# Design review: a minibinder for a sea cucumber fatty-acid binding protein

The target is a protein from Aspidochirotida that contains a cytosolic fatty-acid binding domain, and the sequence used may cover just one domain. The binder was a minibinder of 88 residues.

Target sequence: MADSSEKPDLTGHWVLERNDENFDKYLQAVGLNWFVRKIIAKANVSIDITTEGDKIEIRTHTPKGDLVDSFVPGDEYEMKNIMTGKMEKKTGYWDGDVLVVEPVDNENLPSTTRSLKEDCLLMTNTVKGVSTTRYFKKK

Starting design: NNEFDLEEFMRLLREAMERNDDEEFHSLFDRLARLIGMPPDIQEEFHNAYRRLRASRSSSGDGNDEDIDRFIDNLREAIEFWMRYFLD

Folding the sequences together gives this model.
């Protein structure tokens, strides 16, 4: 049973420590105006990642409530976009040791990768060729 | 919060900008920011954005209303985002 987990263990309670220098450019590529970008840049973010069998749950805590990605790698799923309120179809899968979550039908939505490096969870978001990495520490 | 009127604040802010009344703009925005609980460091960024717009308008000599319209539209969207994010 222990040998079945060839993928990194992303589970835990993760708290945003810092954004890289490209975060504002990424938010511009998302289409957000300057004022909204300043608000988002100051927001605290935490993530609870849990697993049950093959199912991965990524629960992102925001002031408006929790945003939950829940999927078995390889499957498509739907979740609510907290910015627009609309349901979006996504897919999640492993690419080596990197967990990928990306939109199925809407190229204007970001893709996300999550991986471990040292004691950090690295979350990289990409939209329209612009990428940014946010660094989380386990608490 | 029952008597908060975002549209009236946005109208008054636009009118202050049209008159180039910097003190009125900053005073109105301070009142709005206080009513919606905006933290001082975020509030300061909005004041700085206004100051940059004013400096740009003065140096160019171009007083057309498109930059005011754009500024006000973007500000309204951000205030609405703030209210949804914190005050749901």
């Amino acid at each position: 049973m222990a040998d079945s987990s060839e993928k990194p263990d992303l589970t835990g309670h993760w708290v945003l420590e810092r954004n890289d220098e490209n975060f504002d450019k990424y938010l511009q590529a998302v289409g957000l105006n300057w004022f909204v970008r300043k608000i988002i840049a100051k927001a605290n973010v935490s993530i609870d990642i849990t697993t049950e069998g093959d199912k991965i749950e990524i629960r992102t805590h925001t002031p408006k409530g929790d945003l939950v990605d829940s999927f078995v790698p390889g499957d498509e799923y739907e979740m609510k976009n907290i910015m627009t309120g609309k349901m979006e179809k996504k897919t999640g899968y492993w690419d080596g040791d990197v967990l990928v979550v990306e939109p199925v039908d809407n190229e204007n939505l970001p893709s996300t990768t999550r991986s471990l490096k040292e004691d950090c969870l690295l979350m990289t978001n990409t939209v329209k060729g612009v990428s940014t990495t946010r660094y989380f520490k386990k608490k | 919060n029952n008597e908060f009127d975002l549209e009236e604040f946005m109208r008054l802010l636009r009118e202050a900008m049209e008159r180039n009344d910097d003190e009125e703009f900053h005073s109105l925005f301070d009142r709005l920011a206080r009513l919606i609980g905006m933290p001082p460091d975020i509030q300061e960024e909005f004041h700085n954005a206004y100051r940059r717009l004013r400096a740009s308008r003065s140096s160019s000599g171009d007083g057309n209303d498109e930059d005011i319209d754009r500024f006000i539209d973007n500000l309204r969207e951000a205030i609405e985002f703030w209210m949804r994010y914190f005050l749901d």

The site centred on a helical stretch of the target carrying W34, F35, V36, K38, I39, I40 and K42, with N33, A43, P63 and K64 in loops. All structures and outcomes here were computed, and no affinity was measured. Each mutant was made from the best design so far and compared with it. Changes always refer to the binder.

## F71L

The F71L mutant was classed as affinity-reducing in the prediction and was dropped. It replaced an aromatic ring in helix 4 with a smaller aliphatic side chain. Neither it nor the starting design could be placed reliably on the target, so contacts could not explain the difference.

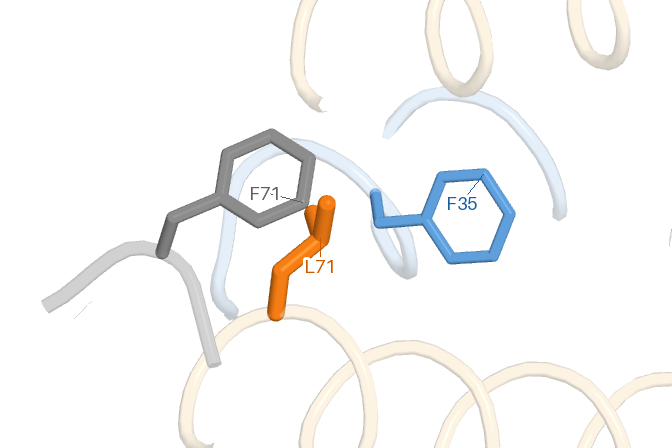
Binder change F71L near target F35, with the old side chain in gray, the new one in orange and target residues in blue. Each close-up shows one of several predicted models, with close polar atoms joined by dashes; only those that persist from model to model count as bonds in the text.

## A78L and R84E

The variant with A78L and R84E was predicted to bind worse and was set aside. Both changes were in helix 4, one adding bulk and the other reversing a charge. The binding mode remained uncertain, and neither change could be singled out.

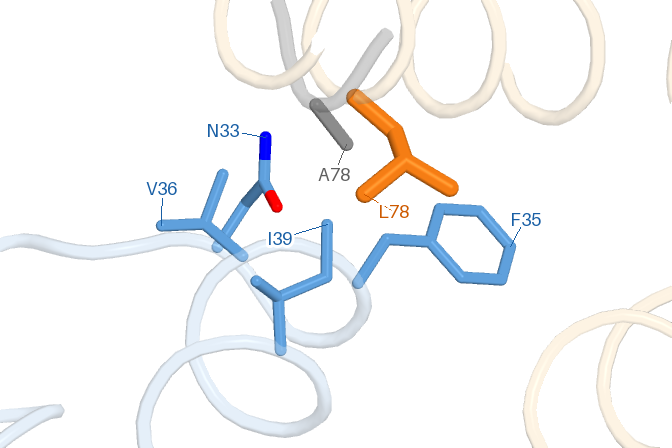
A78L with target N33, F35, V36 and I39.

## N74D

Relative to the starting design, N74D strengthened the predicted interaction, and it was carried forward. A well-defined complex now appeared, in which D74 on helix 4 rested against target N33 and F35 and hydrogen-bonded to N33 through its own backbone. That bond does not require a carboxylate, so why the added charge helped was unclear.

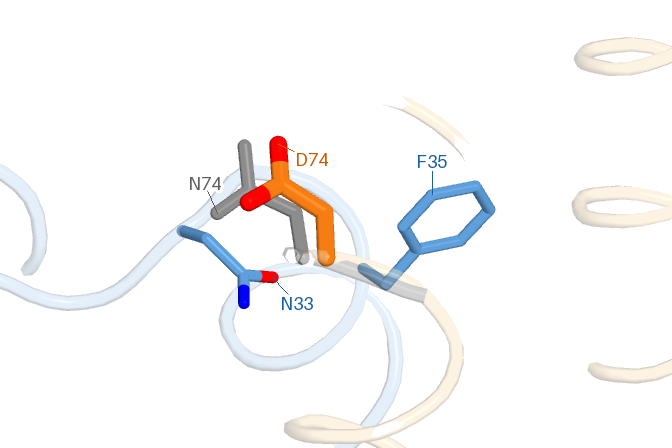
N74D with target N33 and F35.

## L75Y

L75Y was classed as strongly affinity-reducing in the model and was discarded. L75, in helix 4, had lain against target F35, whereas the tyrosine mutant had no dependable placement. A larger ring with a polar tip probably fitted poorly in this nonpolar contact.

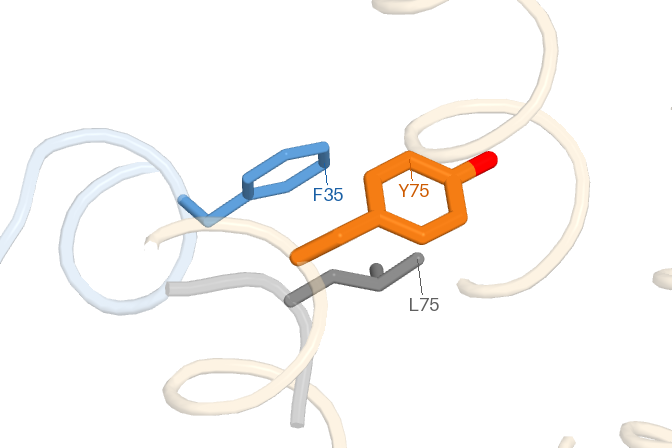
L75Y with target F35.

## Y85A

The Y85A variant was expected to bind far worse and was not kept. Y85, late in helix 4, had reached target I82 and M83. With alanine the model no longer settled on a complex, suggesting that a methyl group offered too little reach and surface here.

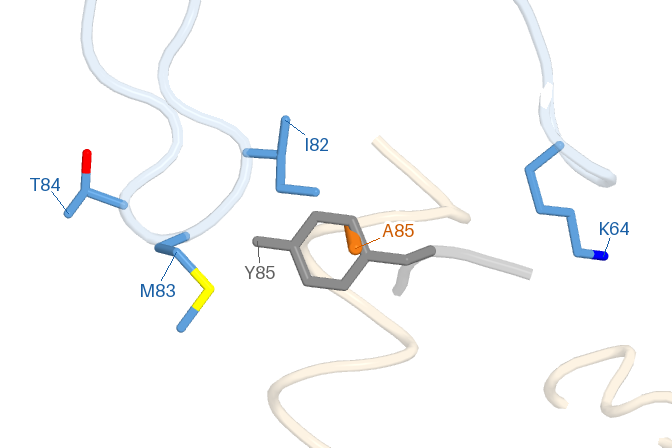
Y85A with target K64, I82, M83 and T84.

## F81Y

Compared with the best design so far, F81Y made the predicted interaction much weaker and was rejected. F81 on helix 4 had nestled among target V36, I39, I40 and M83. Adding just a hydroxyl left the binding mode unresolved, plausibly because these nonpolar side chains offered it neither room nor a good hydrogen-bond partner.

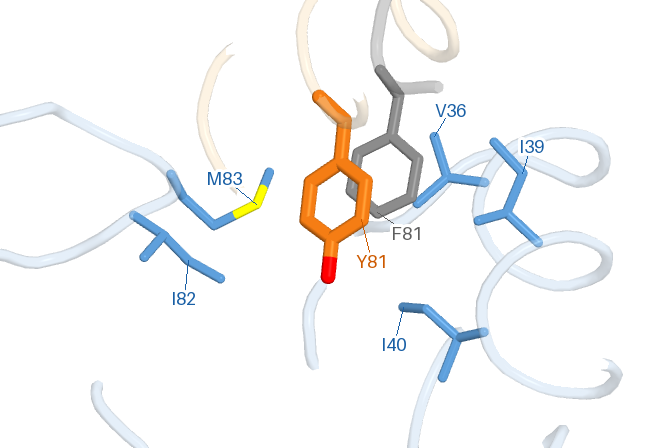
F81Y with target V36, I39, I40, I82 and M83.

## I42L and D65L

The pair I42L and D65L was classed as affinity-enhancing in the prediction, and both were retained. In helix 3, I42 had touched target I39 and K42, and leucine reached K38 as well. Lysine's long hydrocarbon stem can make a good partner for such a side chain. Position 65, in helix 4, had no lasting target contact in either form. The wider packing was a plausible cause, but neither change was tested alone.

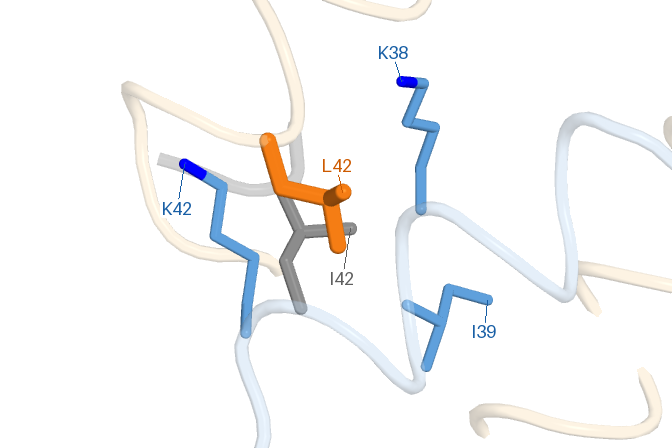
Binder I42L with target K38, I39 and K42.

## S59A and Y85L

The variant carrying S59A and Y85L was modelled as binding worse and was dropped. Loop position 59 stayed out of the interface. In the best design so far, Y85 lay against target K64 and hydrogen-bonded to the backbone of target I82. Leucine only grazed P63 and K64, and the backbone of binder R84 lost its hydrogen bond to K64. This pointed toward Y85L, without excluding an effect of S59A.

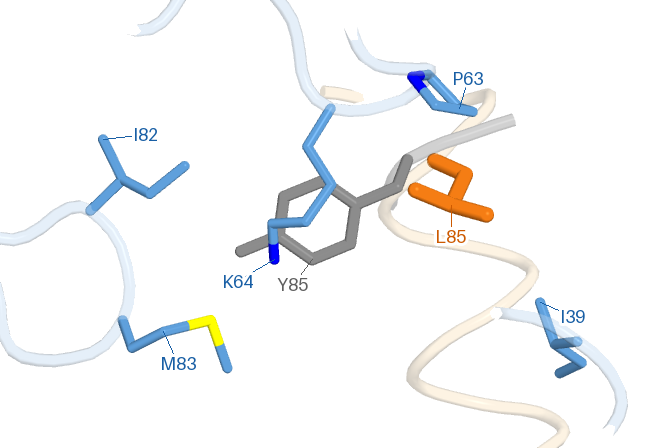
Y85L with target I39, P63, K64, I82 and M83.

## G37K and E45L

Together, G37K and E45L greatly weakened the predicted interaction, and neither was kept. Loop position 37 made no persistent target contact before or after. E45, in helix 3, had formed a salt bridge with target K42, while leucine leaned on K38 instead. Binder L42, F46 and A78 also lost contact with target K38, I39 and V36, respectively. Losing the charge pair may have shifted the binder, though replacing a flexible loop glycine could also have mattered.

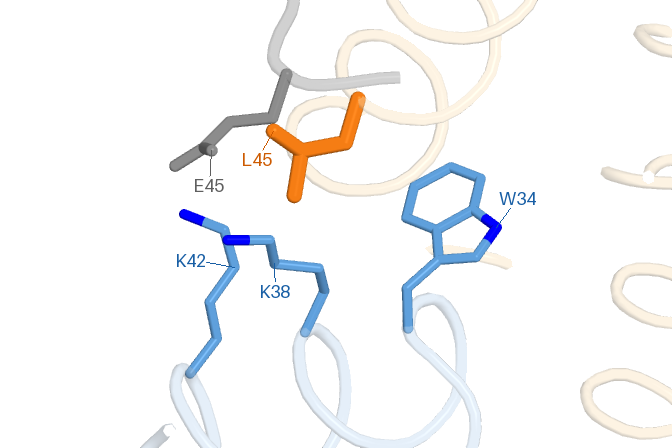
E45L with target W34, K38 and K42.

## Y85M

Y85M was classed as affinity-enhancing in the model and joined the best design so far. Methionine kept the contact with target K64 but gave up tyrosine's hydrogen bond to the backbone of target I82, so that bond was evidently dispensable. A long, flexible, unbranched side chain may follow the lysine better than a rigid ring, a branched leucine or a short alanine.

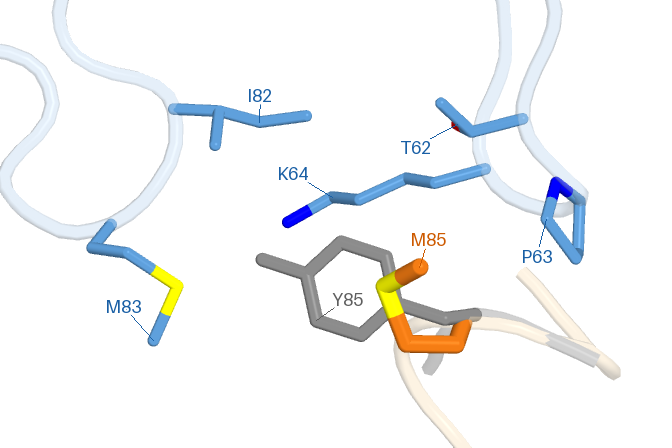
Y85M with target T62, P63, K64, I82 and M83.

## D41E and E45Y

The D41E and E45Y variant was predicted to bind far worse and was discarded. D41 and E45, a turn apart on helix 3, had both formed salt bridges with target K42, and D41 had also rested against it. The mutant could not be positioned with confidence. Lengthening one acid while replacing the other with a ring probably disrupted this arrangement, though their separate effects were unknown.

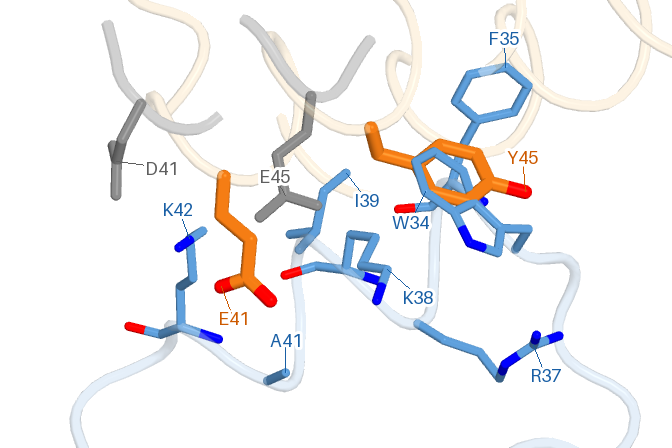
D41E and E45Y, laid onto the earlier design's pose, with target W34, F35, R37, K38, I39, A41 and K42.

## A49G and L87A

Relative to the best design so far, A49G with L87A made the predicted interaction stronger, and both were carried forward. A49 in helix 3 had sat against target W34 and F35, which glycine only brushed. In the terminal loop, L87 had made no stable target contact, but the backbone of A87 hydrogen-bonded to target K64. Binder E45, R52 and F86 gained contacts with target K38, W34 and A43, respectively. Smaller side chains may have let the binder settle more closely, but the credit belonged to the pair.

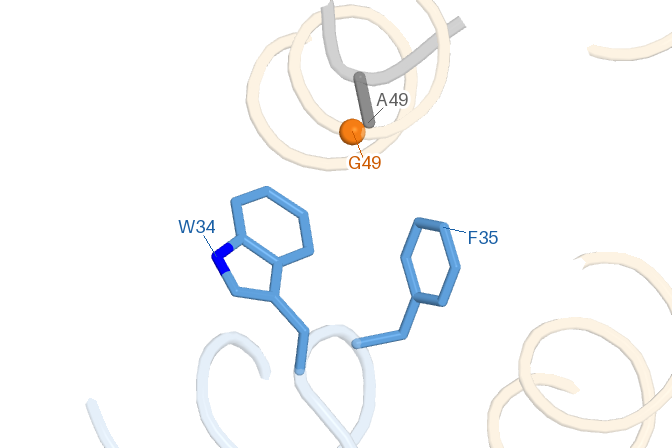
A49G with target W34 and F35.

## D62K

D62K was classed as roughly affinity-neutral in the prediction and was not adopted. Neither residue at this helix 4 position engaged the target steadily, which probably explains why a charge reversal mattered so little.

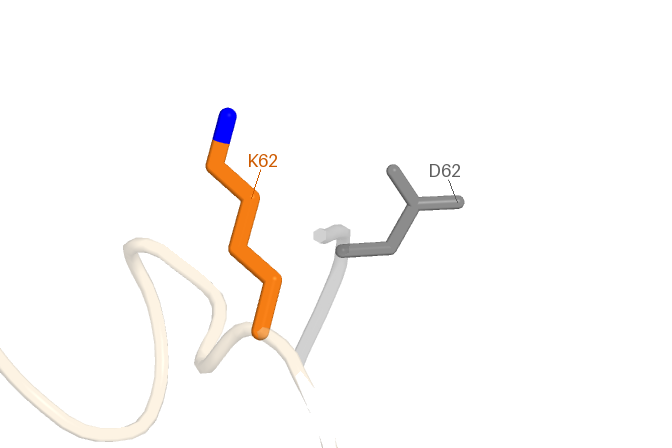
D62K, with the old binder laid onto the new pose and no target residue close enough to be drawn.

## E45W

The E45W variant was expected to bind far worse and was rejected. E45 had lain along target K38 and K42 and paired with the charge of K42. Tryptophan touched W34 and K38 and hydrogen-bonded with W34, while binder M85 picked up target P63. However, the salt bridge disappeared, and binder L42, F46 and A78 lost contact with target K42, I39 and V36, respectively. The bulky ring seemed to make its local contacts at the expense of the wider fit.

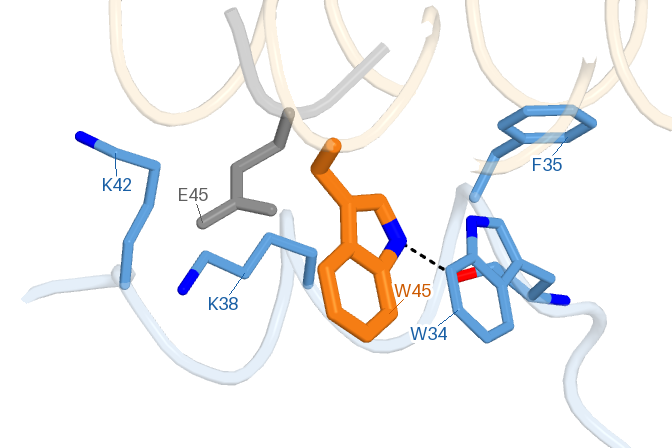
E45W with target W34, F35, K38 and K42.

## F81L

Against the best design so far, F81L weakened the predicted interaction and was dropped. Phenylalanine had spanned target V36, I39 and I40, whereas leucine merely skimmed V36. Binder E77 gained a contact with V36, but E45 lost its hold on target K42 and F86 parted from I39. Leucine was apparently too small to fill this patch.

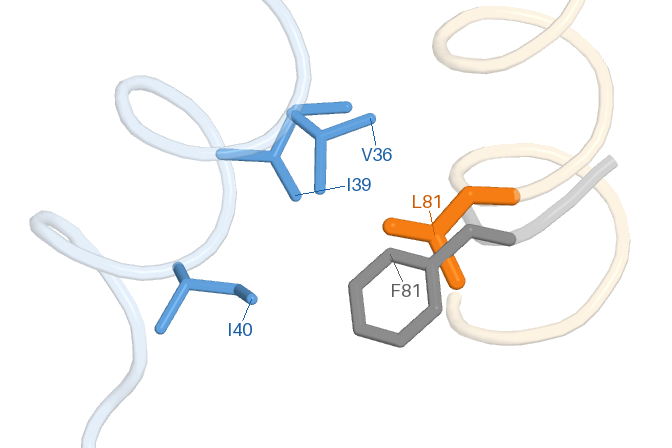
F81L with target V36, I39 and I40.

## R70G

R70G was classed as about affinity-neutral in the model and was left out. Neither arginine nor glycine at this helix 4 position kept contact with the target. The backbone of binder R84 gained a hydrogen bond to target K64, with no evident benefit.

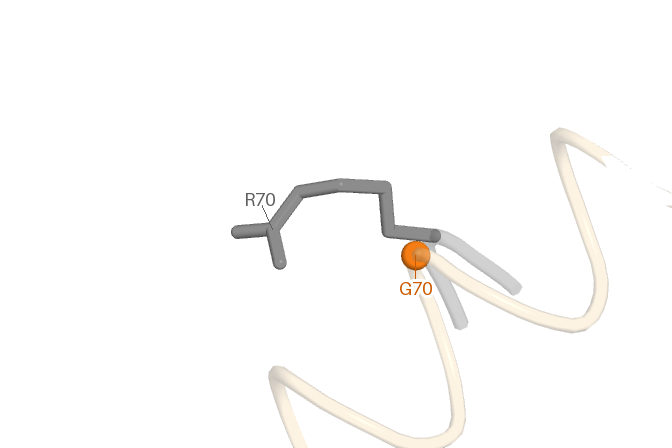
R70G, with no target residue close enough to be drawn.

## E3H and F81L

The variant combining E3H and F81L was predicted to bind worse and was not retained. Loop position 3 remained outside the interface. L81 reached target V36 and I39 this time, but still missed I40. Binder E77 gained V36, while F86 lost target A43 and A87 lost its backbone bond to K64. The result was consistent with the cost of F81L alone.

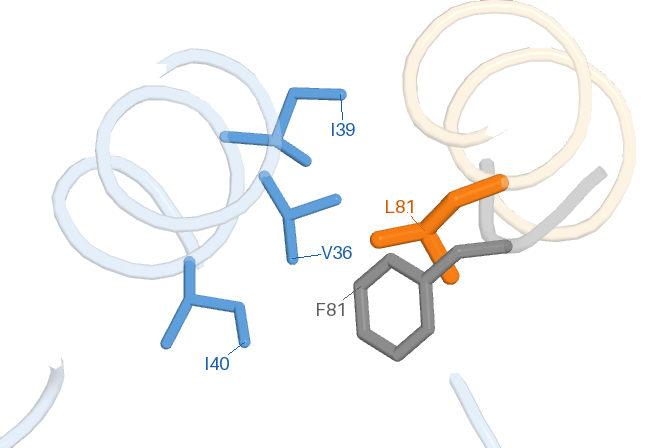
F81L with target V36, I39 and I40.

## E45T and F81L

E45T with F81L made the predicted interaction weaker than in the best design so far, and both were set aside. Threonine touched target W34 and K38 but could not replace the salt bridge to K42. L81 again met V36 and I39 without I40. Binder E77 gained V36, D74 lost target F35, and A87 lost its backbone bond to K64. Since F81L was unfavorable by itself, the effect of E45T remained uncertain.

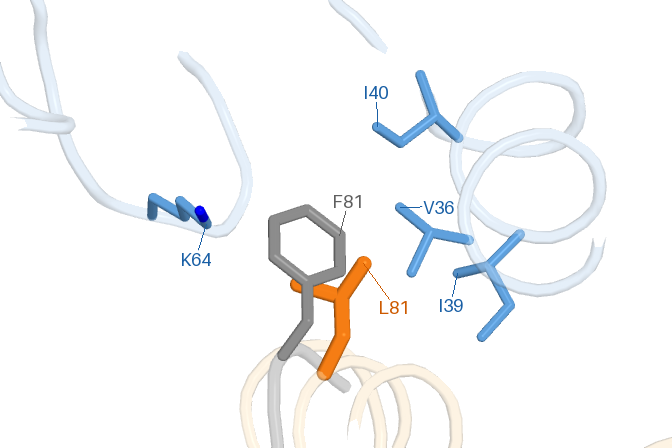
F81L with target V36, I39, I40 and K64.

## F46Y and D74K

The pair F46Y and D74K was classed as strongly affinity-reducing in the prediction and was discarded. F46 in helix 3 had contacted target F35 and I39. Tyrosine stayed against F35 and hydrogen-bonded to its backbone but lost I39, and binder R52 lost target W34. K74 preserved the aspartate's contacts with N33 and F35, including the backbone bond. Either a displaced ring or a positive charge near this lysine-bearing target helix could have been responsible.

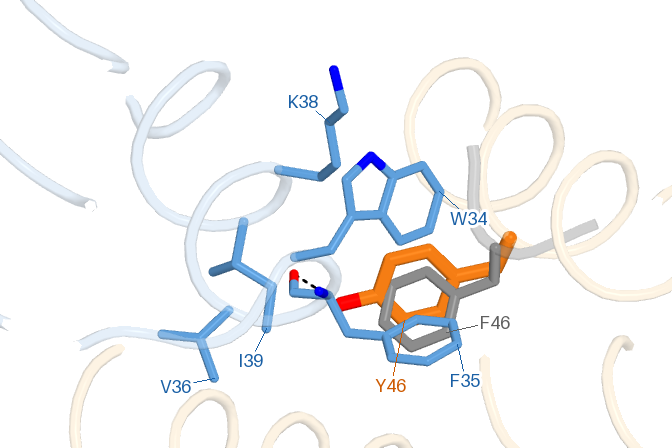
F46Y with target W34, F35, V36, K38 and I39.

## The final design and what the target wants

The best design overall carried I42L, A49G, D65L, N74D, Y85M and L87A. It had a confidently modelled interface and was predicted to bind far better than the start.

Final design: NNEFDLEEFMRLLREAMERNDDEEFHSLFDRLARLIGMPPDLQEEFHNGYRRLRASRSSSGDGNLEDIDRFIDDLREAIEFWMRMFAD

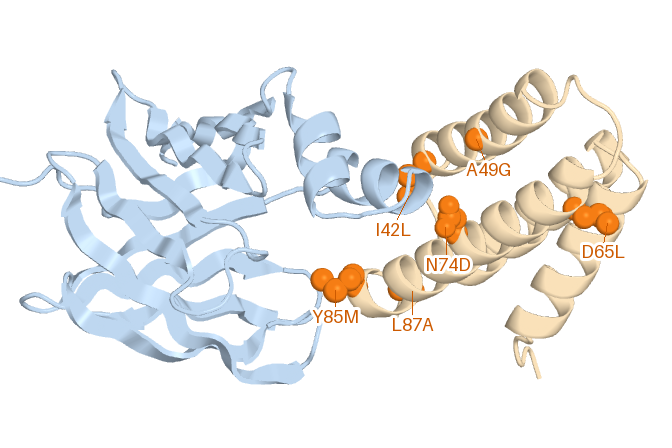
The whole final complex, with the target in pale blue, the binder in pale orange and side chains that differ from the start as orange spheres.

The predictions favored a closely fitted nonpolar surface from binder helices 3 and 4 around target F35, V36, I39 and I40. Binder F46, F71, L75 and A78 surrounded F35, while F46, W82 and F86 met I39. Position 81 did best with phenylalanine, as leucine appeared too small and tyrosine too polar or too long. Tyrosine was also unfavorable at 75.

Around that core, they favored the acids D41 and E45 at target K42, with L42 lying along target K38, I39 and K42. Every mutant that replaced E45 fared worse, although only tryptophan was tested alone. Near target N33, aspartate was preferred to asparagine at 74, with E77 hydrogen-bonding alongside it. Near target K64, methionine was the best residue tried at 85, and the small residues at 49 and 87 were favored as a pair.

The predictions argued against adding hydroxyl-bearing rings to the nonpolar core, shrinking 81, cutting 85 back to alanine, or trading the salt bridge at 45 for bulk. New hydrogen bonds did not rescue mutants that lost packing, and the changes at 62 and 70, away from the interface, made little difference.